The target is a bacterial toxin of the death-on-curing family, part of a type II toxin-antitoxin system: MNYLTAEQILFIHYRLIEETGGSHGIRDITLLQSAIARPQAIFANNDLYPDIFTKAAALMHSIIKNHPFVDGNKRTAIIAASILLQRNNYTLTASNKELEQFTLKVASTNTEIGKIAGWFKKHSVNAVAK

The starting binder is a nanobody (VHH): QVQLVESGGGSVQAGGSLRLSCAASGVTSSIAFMGWFRQAPGKQREFVAAILWRSGETYYADSVKGRFTITRDNAKNTMYLQMDSLKPEDTAVYYCNALGFLSRTSIEAYWGQGTQVTVSS

Modelled complex:
């Protein structure tokens, strides 16, 4: 399992703000570190998020909920989840409109991690090894 | 605070090569990544390449992939951009850029003064 690091997500966020506008800044690095750790959480000696789709869902949800950045948390969350899937051999197939609508739903409601994982599974294909 | 000093710019003919350097000084242990942006006259500043400081993982804009190579020397706190197969559209001022922490709750972007790269046909 290839997890994302704080460096990688800081770079993703920096690029996002530079390219699309908004305010740079982090509210607290520990909020980001907590979100990054969430996909690896263990409960009763079992992985709380046992597959790549639940891990990507946990990452997205935790970045949105923890709100580690001054701006761009929603877009950073979906991009980070997409990259986590990609590094683990899955490519999101959803259109930009579908990604935007889904991200706004997750941000504005208490969407369960299981439902987010189901959405990722429905909208992902396994990348062809070459 | 971090200070960035670029060097290595200049003029070359299309197909030529240049190597840019960016030396970081000051509180360099706080750097998360370093990179290069460029700005041509009348255009917006655009991303070129970046390197994550601890891992060494690299990222490139599509327009430069396969032609440019970013590297680092952690001991010297210096980043390099090897630019091969240069094209007239690569003509720009190239800026060194870094993102670093001032504290747990504060990050800062640092920019060099820029170095001119001119590619003539």
């Amino acid at each position: 399992m290839n997890y994302l690091t704080a460096e990688q997500i800081l770079f993703i966020h920096y690029r996002l703000i530079e390219e699309t506008g908004g305010s740079h800044g982090i509210r607290d690095i520990t909020l980001l570190q907590s979100a990054i750790a969430r996909p690896q959480a263990i409960f009763a000696n079992n992985d709380l998020y046992p597959d790549i789709f639940t891990k990507a869902a946990a990452l997205m949800h935790s970045i949105i909920k923890n709100h580690p950045f001054v701006d761009g948390n929603k877009r950073t969350a979906i991009i980070a989840a997409s990259i986590l899937l990609q590094r683990n051999n899955y490519t999101l197939t959803a259109s930009n409109k579908e990604l935007e609508q889904f991200t706004l739903k997750v941000a504005s409601t208490n969407t369960e991690i299981g439902k987010i994982a189901g959405w990722f599974k429905k909208h992902s294909v396994n990348a062809v090894a070459k | 605070q971090v200070q960035l000093v670029e060097s290595g710019g200049g003029s070359v003919q299309a197909g030529g090569s240049l190597r840019l350097s960016c030396a970081a000084s000051g509180v360099t242990s706080s750097i998360a990544f370093m990179g290069w942006f460029r700005q041509a006259p009348g255009k917006q500043r655009e991303f070129v390449a970046a390197i994550l400081w601890r891992s060494g993982e690299t990222y490139y804009a599509d327009s430069v992939k396969g032609r440019f190579t970013i590297t680092r020397d952690n001991a010297k706190n210096t980043m390099y951009l090897q630019m091969d197969s240069l094209k007239p559209e690569d003509t720009a001022v190239y800026y060194c850029n870094a993102l670093g922490f001032l504290s747990r709750t504060s990050i800062e972007a640092y920019w060099g003064q820029g170095t001119q790269v001119t590619v003539s046909s």

Residues are numbered sequentially along each chain, without an antibody numbering scheme. Every structure and binding outcome here came from computation, and none was measured.

The site comprised a helical face of the target, including Glu7, Gln8, Phe11, Tyr14 and Glu18, and the neighboring stretch from Gly25 to Thr30. The binder's CDR2 lay near Glu7 and Gln8, residues from its CDRs and framework surrounded Phe11 and Tyr14, and CDR3 reached toward Ile29. All mutations were made in the binder, each trial building on the best design so far.

## Trial 1: positions 52 and 97

The modeled complex suggested that Leu52 to Ile with Asn97 to Gln loosened binding relative to the starting design. Ile52, in CDR2, still lay against the target's Glu7, Gln8 and Phe11, and Gln97, in CDR3, kept the hydrogen bond to Tyr14. Elsewhere, however, the binder's Arg54 lost its backbone hydrogen bond to Glu7, and Arg104 stopped packing against Asp28 and Thr30. The new shapes may have nudged both loops. Neither mutation was kept.

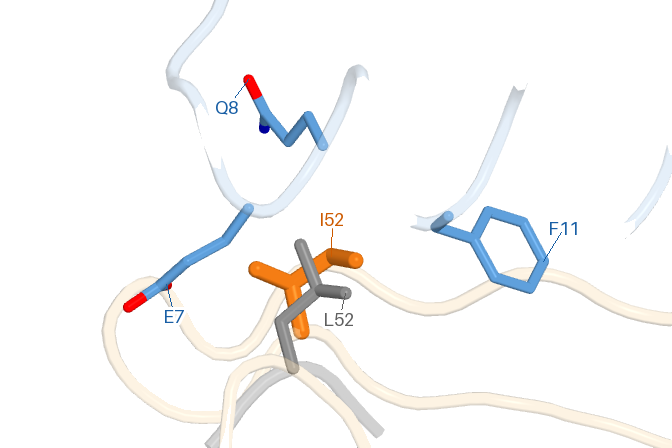
Leu52 to Ile beside the target's Glu7, Gln8 and Phe11, with the old side chain in gray, the new one in orange and target residues in blue. Each close-up shows one of several predicted models, with close polar atoms joined by dashes; the text goes by what most predictions agree on, which may be fewer bonds.

## Trial 2: position 101

Phe101 to Trp produced predicted binding about equal to that of the starting design. This CDR3 phenylalanine had touched the target's Leu10 and Ile29, whereas tryptophan touched only Leu10. The larger ring apparently offered nothing extra, and it was not adopted.

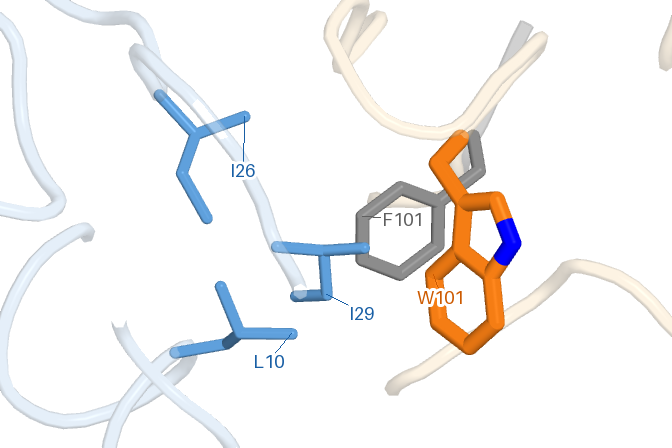
Phe101 to Trp with the target's Leu10, Ile26 and Ile29.

## Trial 3: positions 29 and 101

The variant with Ser29 to Asp and Phe101 to Val looked, in prediction, like a far better binder and became the best design so far. The binder's position 29, in CDR1, made no stable contact before or after. Val101 only grazed the target's Leu10 and no longer reached Ile29, while the binder's Thr105 lost contact with Asp28. These losses did not explain the gain, though a smaller residue at 101 may have let CDR3 settle more comfortably.

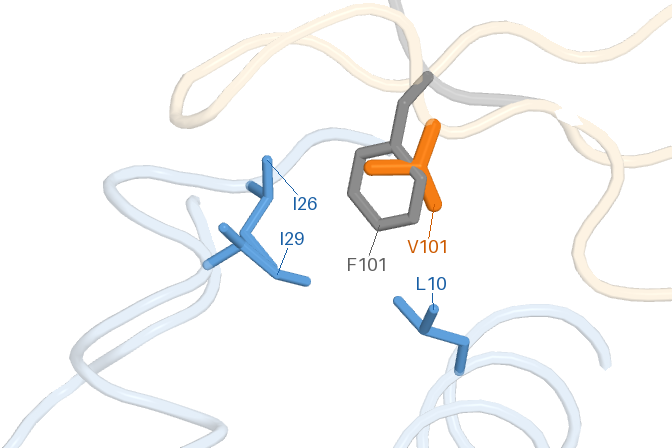
Phe101 to Val with the target's Leu10, Ile26 and Ile29.

## Trial 4: positions 32 and 52

Introduced together, Ala32 to Arg and Leu52 to Gln were a large predicted setback and were discarded. In CDR1, Ala32 had hardly reached the target, but arginine formed a salt bridge with its Glu7. Gln52 hydrogen-bonded to Glu7 too, giving up leucine's packing against Glu7, Gln8 and Phe11. The binder's Phe33 shifted from Tyr14 toward Glu7, and Arg54 let go of Glu7. New polar bonds, which must compete with water, probably could not repay the lost packing.

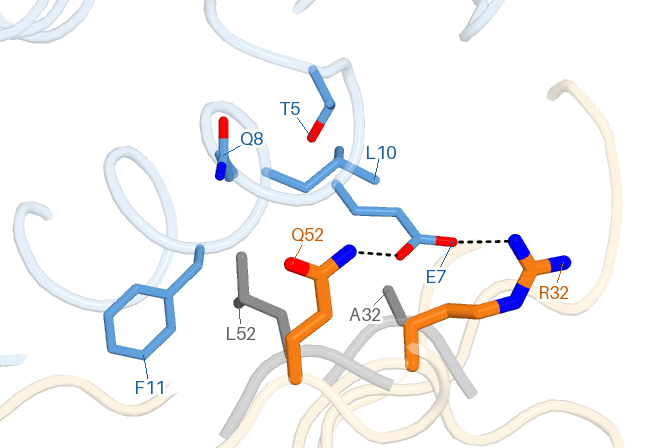
Leu52 to Gln and Ala32 to Arg near the target's Thr5, Glu7, Gln8, Leu10 and Phe11.

## Trial 5: positions 53 and 100

The model suggested that Trp53 to Ser with Gly100 to Ala tightened binding, and both were carried forward. In CDR2, the bulky Trp53 had merely brushed the target's Glu7, whereas Ser53 made a backbone hydrogen bond to it. Position 100 had no lasting contact either way, though alanine may have stiffened CDR3. Either mutation could have supplied the gain, which came despite the binder's Asn97 no longer packing against Tyr14.

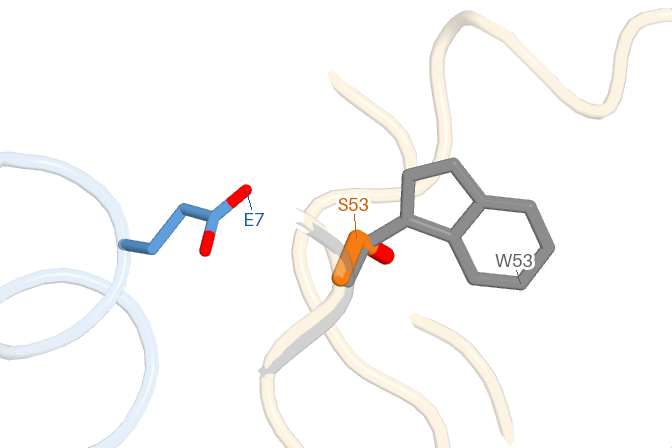
Trp53 to Ser beside the target's Glu7.

## Trial 6: position 107

Ile107 to Ala, compared with the best design so far, gave roughly equivalent predicted binding. The shortened CDR3 side chain kept the target's Ile26 but lost Gly25, while the binder's Leu99 picked up Leu10. Bulk here seemed dispensable, although Ile107 stayed.

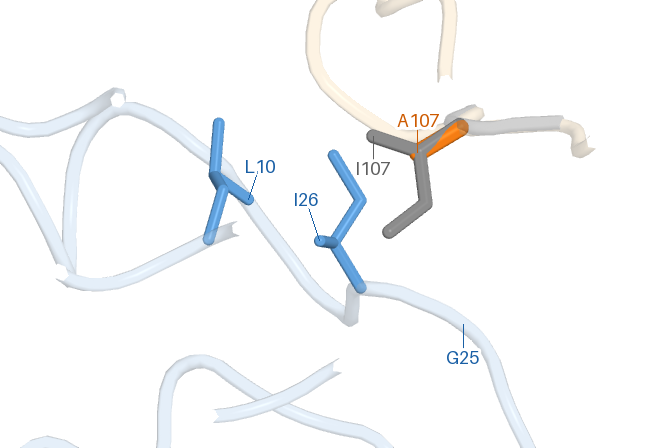
Ile107 to Ala with the target's Leu10, Gly25 and Ile26.

## Trial 7: positions 29 and 106

The variant with Asp29 to Ser and Ser106 to Glu looked neither better nor worse in the model and was not kept. The binder's position 29 remained clear of the target, and position 106, in CDR3, still only skimmed Ile26. Restoring serine at no apparent cost pointed to Val101 as the source of the gain in trial 3, unless Glu106 masked a loss.

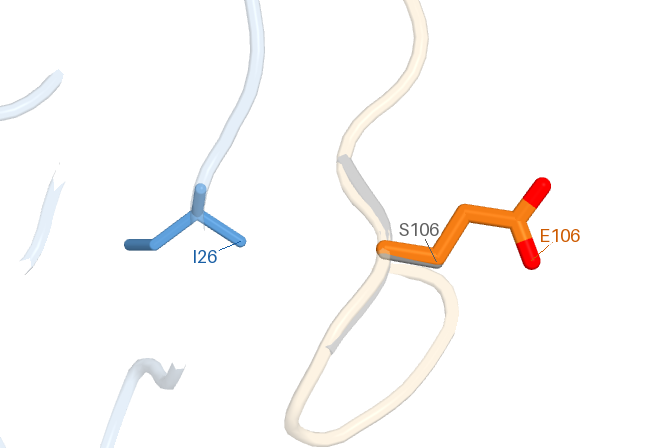
Ser106 to Glu beside the target's Ile26.

## Trial 8: positions 54 and 104

Together, Arg54 to Ser and Arg104 to Pro were a setback for predicted binding, so both arginines stayed. Ser54 kept the backbone hydrogen bond to the target's Glu7 and replaced packing with further hydrogen bonding. In CDR3, Pro104 preserved the backbone pairing with the target's Ile29 but lost the salt bridge to Asp28 and the packing along Asp28, Ile29 and Thr30. Losing that long, charged side chain was the likelier cause.

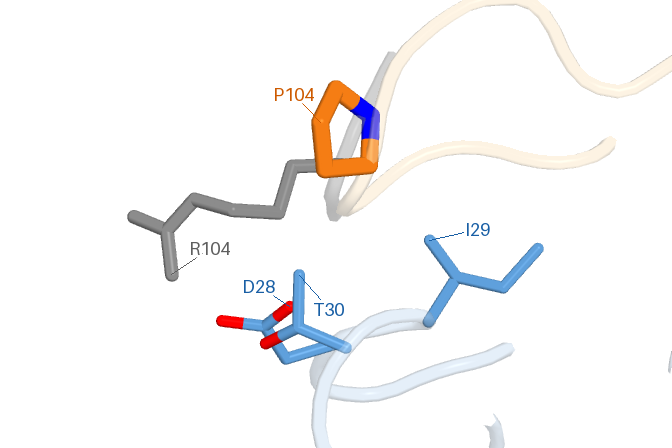
Arg104 to Pro with the target's Asp28, Ile29 and Thr30.

## Trial 9: position 59

The modeled complex indicated that Tyr59 to Val weakened binding, and tyrosine was retained. Both residues met the target's Phe11 from CDR2, but valine offers less surface than an aromatic ring. The binder's nearby Glu57 also lost its salt bridge to the target's Arg87, so the tyrosine may have helped position it. Added CDR3 contacts with Tyr14 and Ile29 did not compensate.

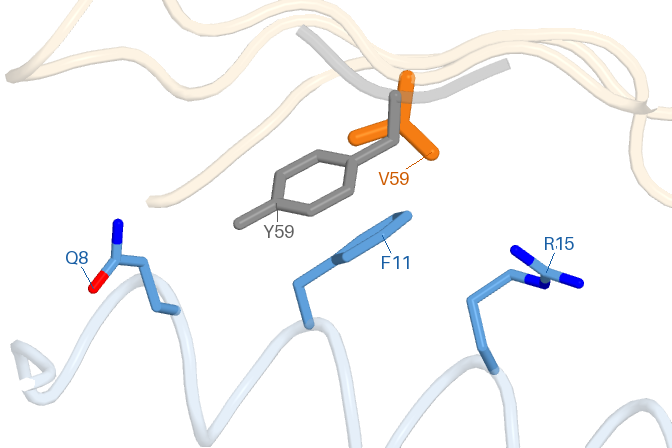
Tyr59 to Val with the target's Gln8, Phe11 and Arg15.

## Trial 10: positions 31 and 57

Ile31 to Lys with Glu57 to Gln produced much looser predicted binding and was rejected. The variant could not be placed reliably on the target, leaving no new contacts to read. Previously, Ile31 in CDR1 had just grazed Glu7, while Glu57 in CDR2 had hydrogen-bonded to Gln8 and paired with Arg87. Neutral glutamine cannot form that salt bridge, a plausible cause, though the lysine may have contributed.

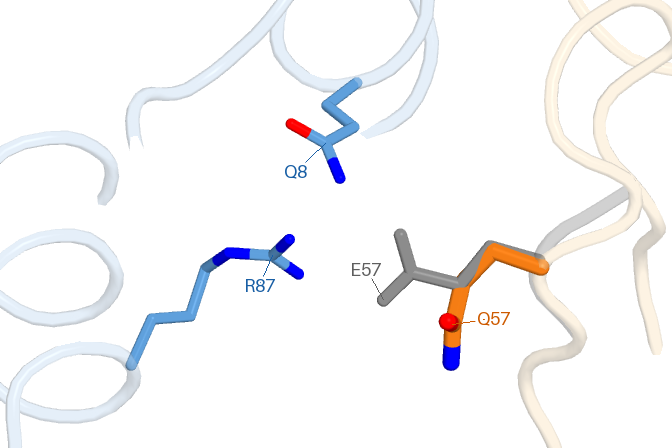
Glu57 to Gln, with the variant laid onto the earlier design's pose, near the target's Gln8 and Arg87.

## Trial 11: positions 33 and 59

The variant with Phe33 to Trp and Tyr59 to Met looked like a far worse binder in prediction and was dropped. Its position on the target was also uncertain. Phe33, in CDR1, had rested against the target's Phe11 and Tyr14, and Tyr59 against Phe11. Tryptophan may have crowded this aromatic cluster, or flexible methionine may have been a poor substitute for a ring.

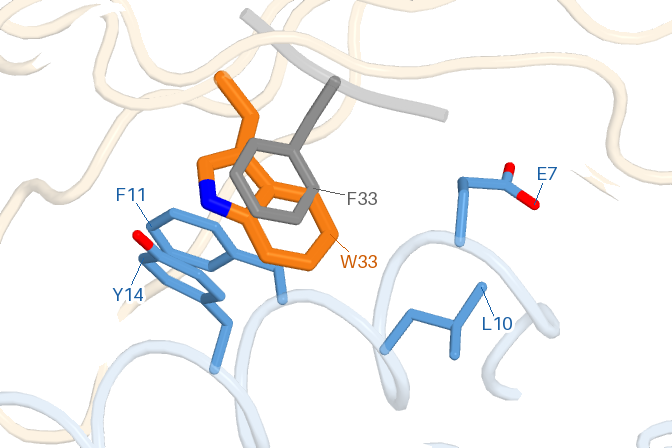
Phe33 to Trp with the target's Glu7, Leu10, Phe11 and Tyr14.

## Trial 12: position 33

Introduced alone, Phe33 to Leu was a large setback for modeled binding, so phenylalanine stayed. Leucine reached the target's Phe11 but not Tyr14. A salt bridge between the binder's framework Arg45 and Glu18 also disappeared, as did the contact of Ile107 with Gly25. Hydrophobicity was apparently not enough, and phenylalanine's flat ring seemed the right size to span both target aromatics.

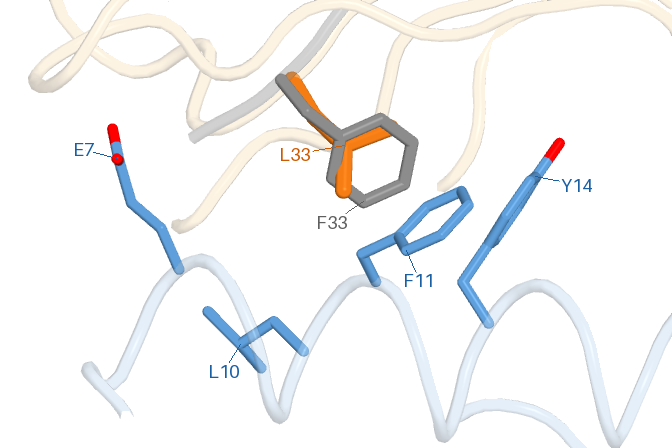
Phe33 to Leu with the target's Glu7, Leu10, Phe11 and Tyr14.

## Trial 13: positions 50 and 59

Modeling suggested that Ala50 to Trp with Tyr59 to Gln greatly loosened binding, and neither was kept. No trustworthy binding arrangement emerged. Both original CDR2 residues had packed against the target's Phe11. Tryptophan may not have fitted where a methyl group sat, and polar glutamine removed a ring, but their effects could not be separated.

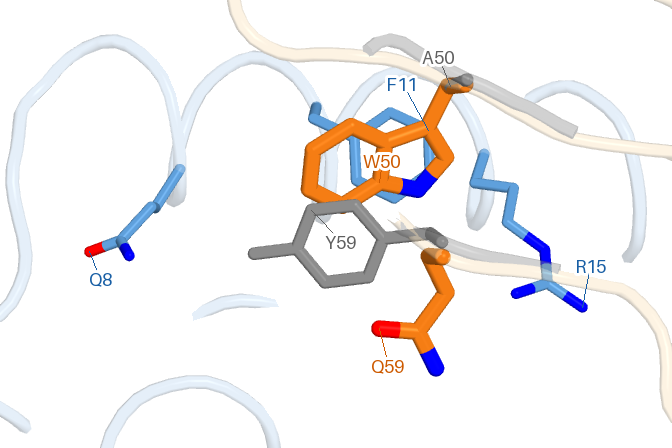
Ala50 to Trp and Tyr59 to Gln, with the variant laid onto the earlier design's pose, near the target's Gln8, Phe11 and Arg15.

## Trial 14: position 52

Leu52 to Tyr gave far weaker predicted binding than the best design so far and was discarded. Tyrosine touched the same target residues as leucine, Glu7, Gln8 and Phe11, so the contacts alone offered no explanation. Its larger, rigid ring and polar tip may have fitted poorly in a space suited to a compact aliphatic side chain.

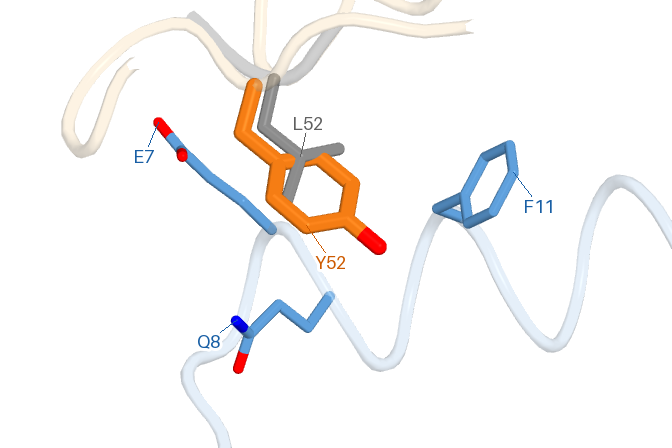
Leu52 to Tyr with the target's Glu7, Gln8 and Phe11.

## Trial 15: positions 106 and 107

The variant with Ser106 to Arg and Ile107 to Leu looked about as good as the best design so far in the model and did not replace it. Arg106 made only glancing contact with the target's Ile26. Leu107 kept Ile26 and exchanged Gly25 for Leu10, while the binder's Arg45 lost its salt bridge to Glu18. This edge of CDR3 again seemed tolerant.

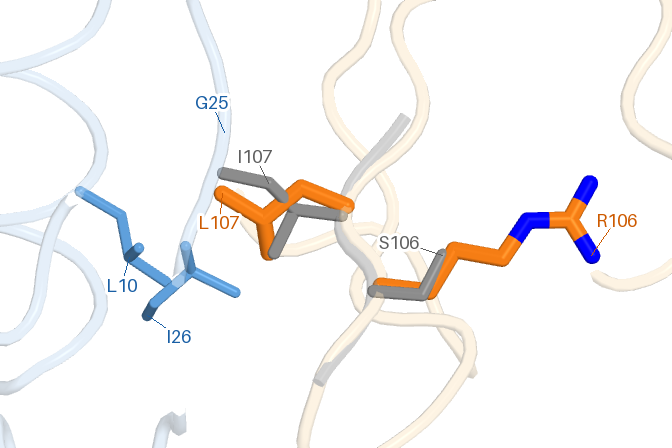
Ile107 to Leu and Ser106 to Arg with the target's Leu10, Gly25 and Ile26.

## Trial 16: position 99

Leu99 to Ile was a setback for computed binding and was not adopted. This CDR3 position still lay against the target's Tyr14, and the binder's Phe33 gained Leu10, but Ser53 lost its backbone hydrogen bond to Glu7 and Ile107 lost Gly25. Isoleucine branches closer to the backbone than leucine, which may have shifted the binder's seating.

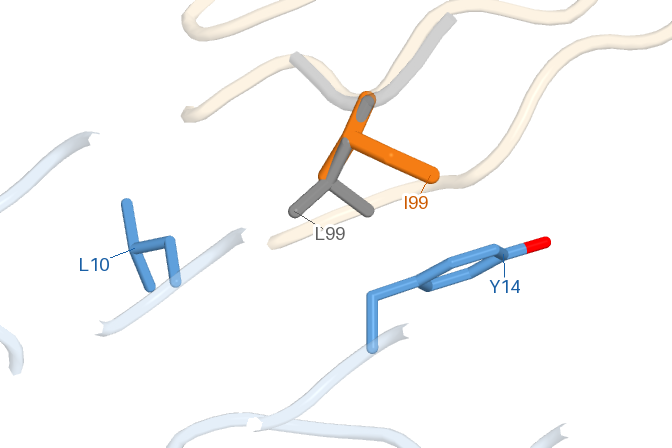
Leu99 to Ile with the target's Leu10 and Tyr14.

## Trial 17: position 97

The modeled complex suggested that Asn97 to Ile tightened binding, making this the best design so far. Asparagine had hydrogen-bonded to the target's Tyr14. Isoleucine packed against it instead, and the binder's framework Trp111 joined in. Nonpolar cover for this tyrosine seemed worth more than the hydrogen bond, consistent with trial 1, where the variant bearing polar glutamine fared worse.

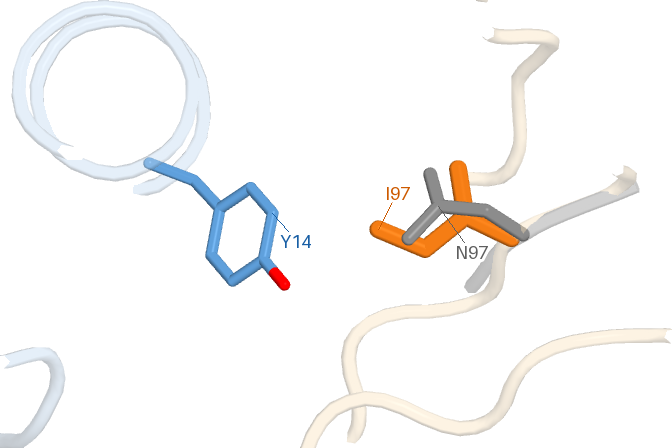
Asn97 to Ile beside the target's Tyr14.

## Trial 18: positions 52 and 54

Leu52 to Ile with Arg54 to Glu produced essentially unchanged predicted binding and was not kept. Ile52 preserved the packing against the target's Glu7, Gln8 and Phe11. Glu54 retained the backbone hydrogen bond to Glu7 despite bringing a like charge close to it. The binder's Ser53 lost its bond to Glu7, while Ala32 gained contact there. In hindsight, this tolerance made Gln97 and Pro104 the likelier causes of the setbacks in trials 1 and 8.

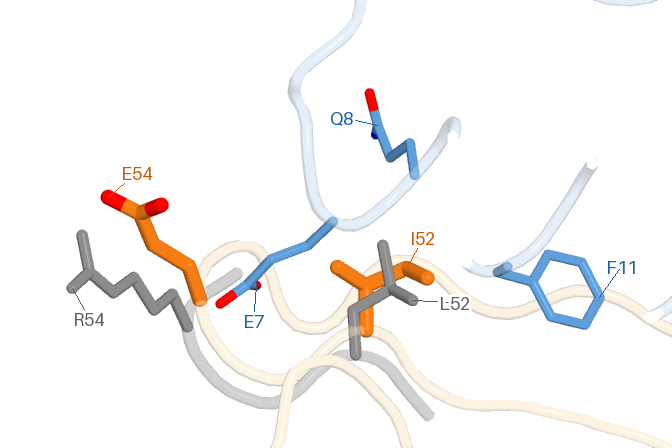
Leu52 to Ile and Arg54 to Glu with the target's Glu7, Gln8 and Phe11.

## The resulting design

The best design overall came from trial 17 and carried Ser29 to Asp, Trp53 to Ser, Asn97 to Ile, Gly100 to Ala and Phe101 to Val. It was predicted to bind far better than the start, with a confidently modeled interface.

Its sequence was: QVQLVESGGGSVQAGGSLRLSCAASGVTDSIAFMGWFRQAPGKQREFVAAILSRSGETYYADSVKGRFTITRDNAKNTMYLQMDSLKPEDTAVYYCIALAVLSRTSIEAYWGQGTQVTVSS

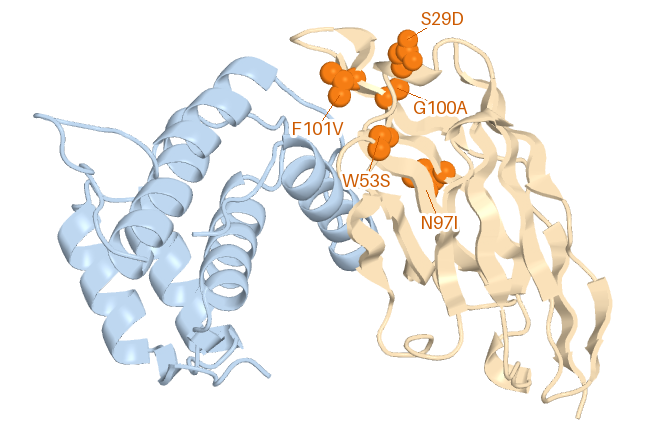
The whole final complex, with the target in pale blue, the binder in pale orange and side chains that differ from the start as orange spheres.

## What this target wants

The predictions favored close-fitting, largely nonpolar cover for the target's Phe11 and Tyr14. The binder's Phe33 spanned both. Around Phe11, the preferred residues were a compact aliphatic at 52 and tyrosine at 59, alongside Phe47 and a small Ala50. Around Tyr14, they were isoleucine at 97 and leucine at 99.

At the rim, the favored designs kept Glu57 paired with the target's Arg87, Arg104 paired with Asp28, and backbone hydrogen bonds from 53 and 54 to Glu7. They also had smaller side chains at 53 and 101. The evidence for these choices, as for Ala50, came from paired mutations and was less certain. Binder positions 29, 54, 106 and 107 appeared permissive.

The predictions argued against replacing Phe33 or Tyr59, putting bulky rings at 50 or 52, removing the charges at 57 or 104, and trading packing around Phe11 and Tyr14 for polar contacts.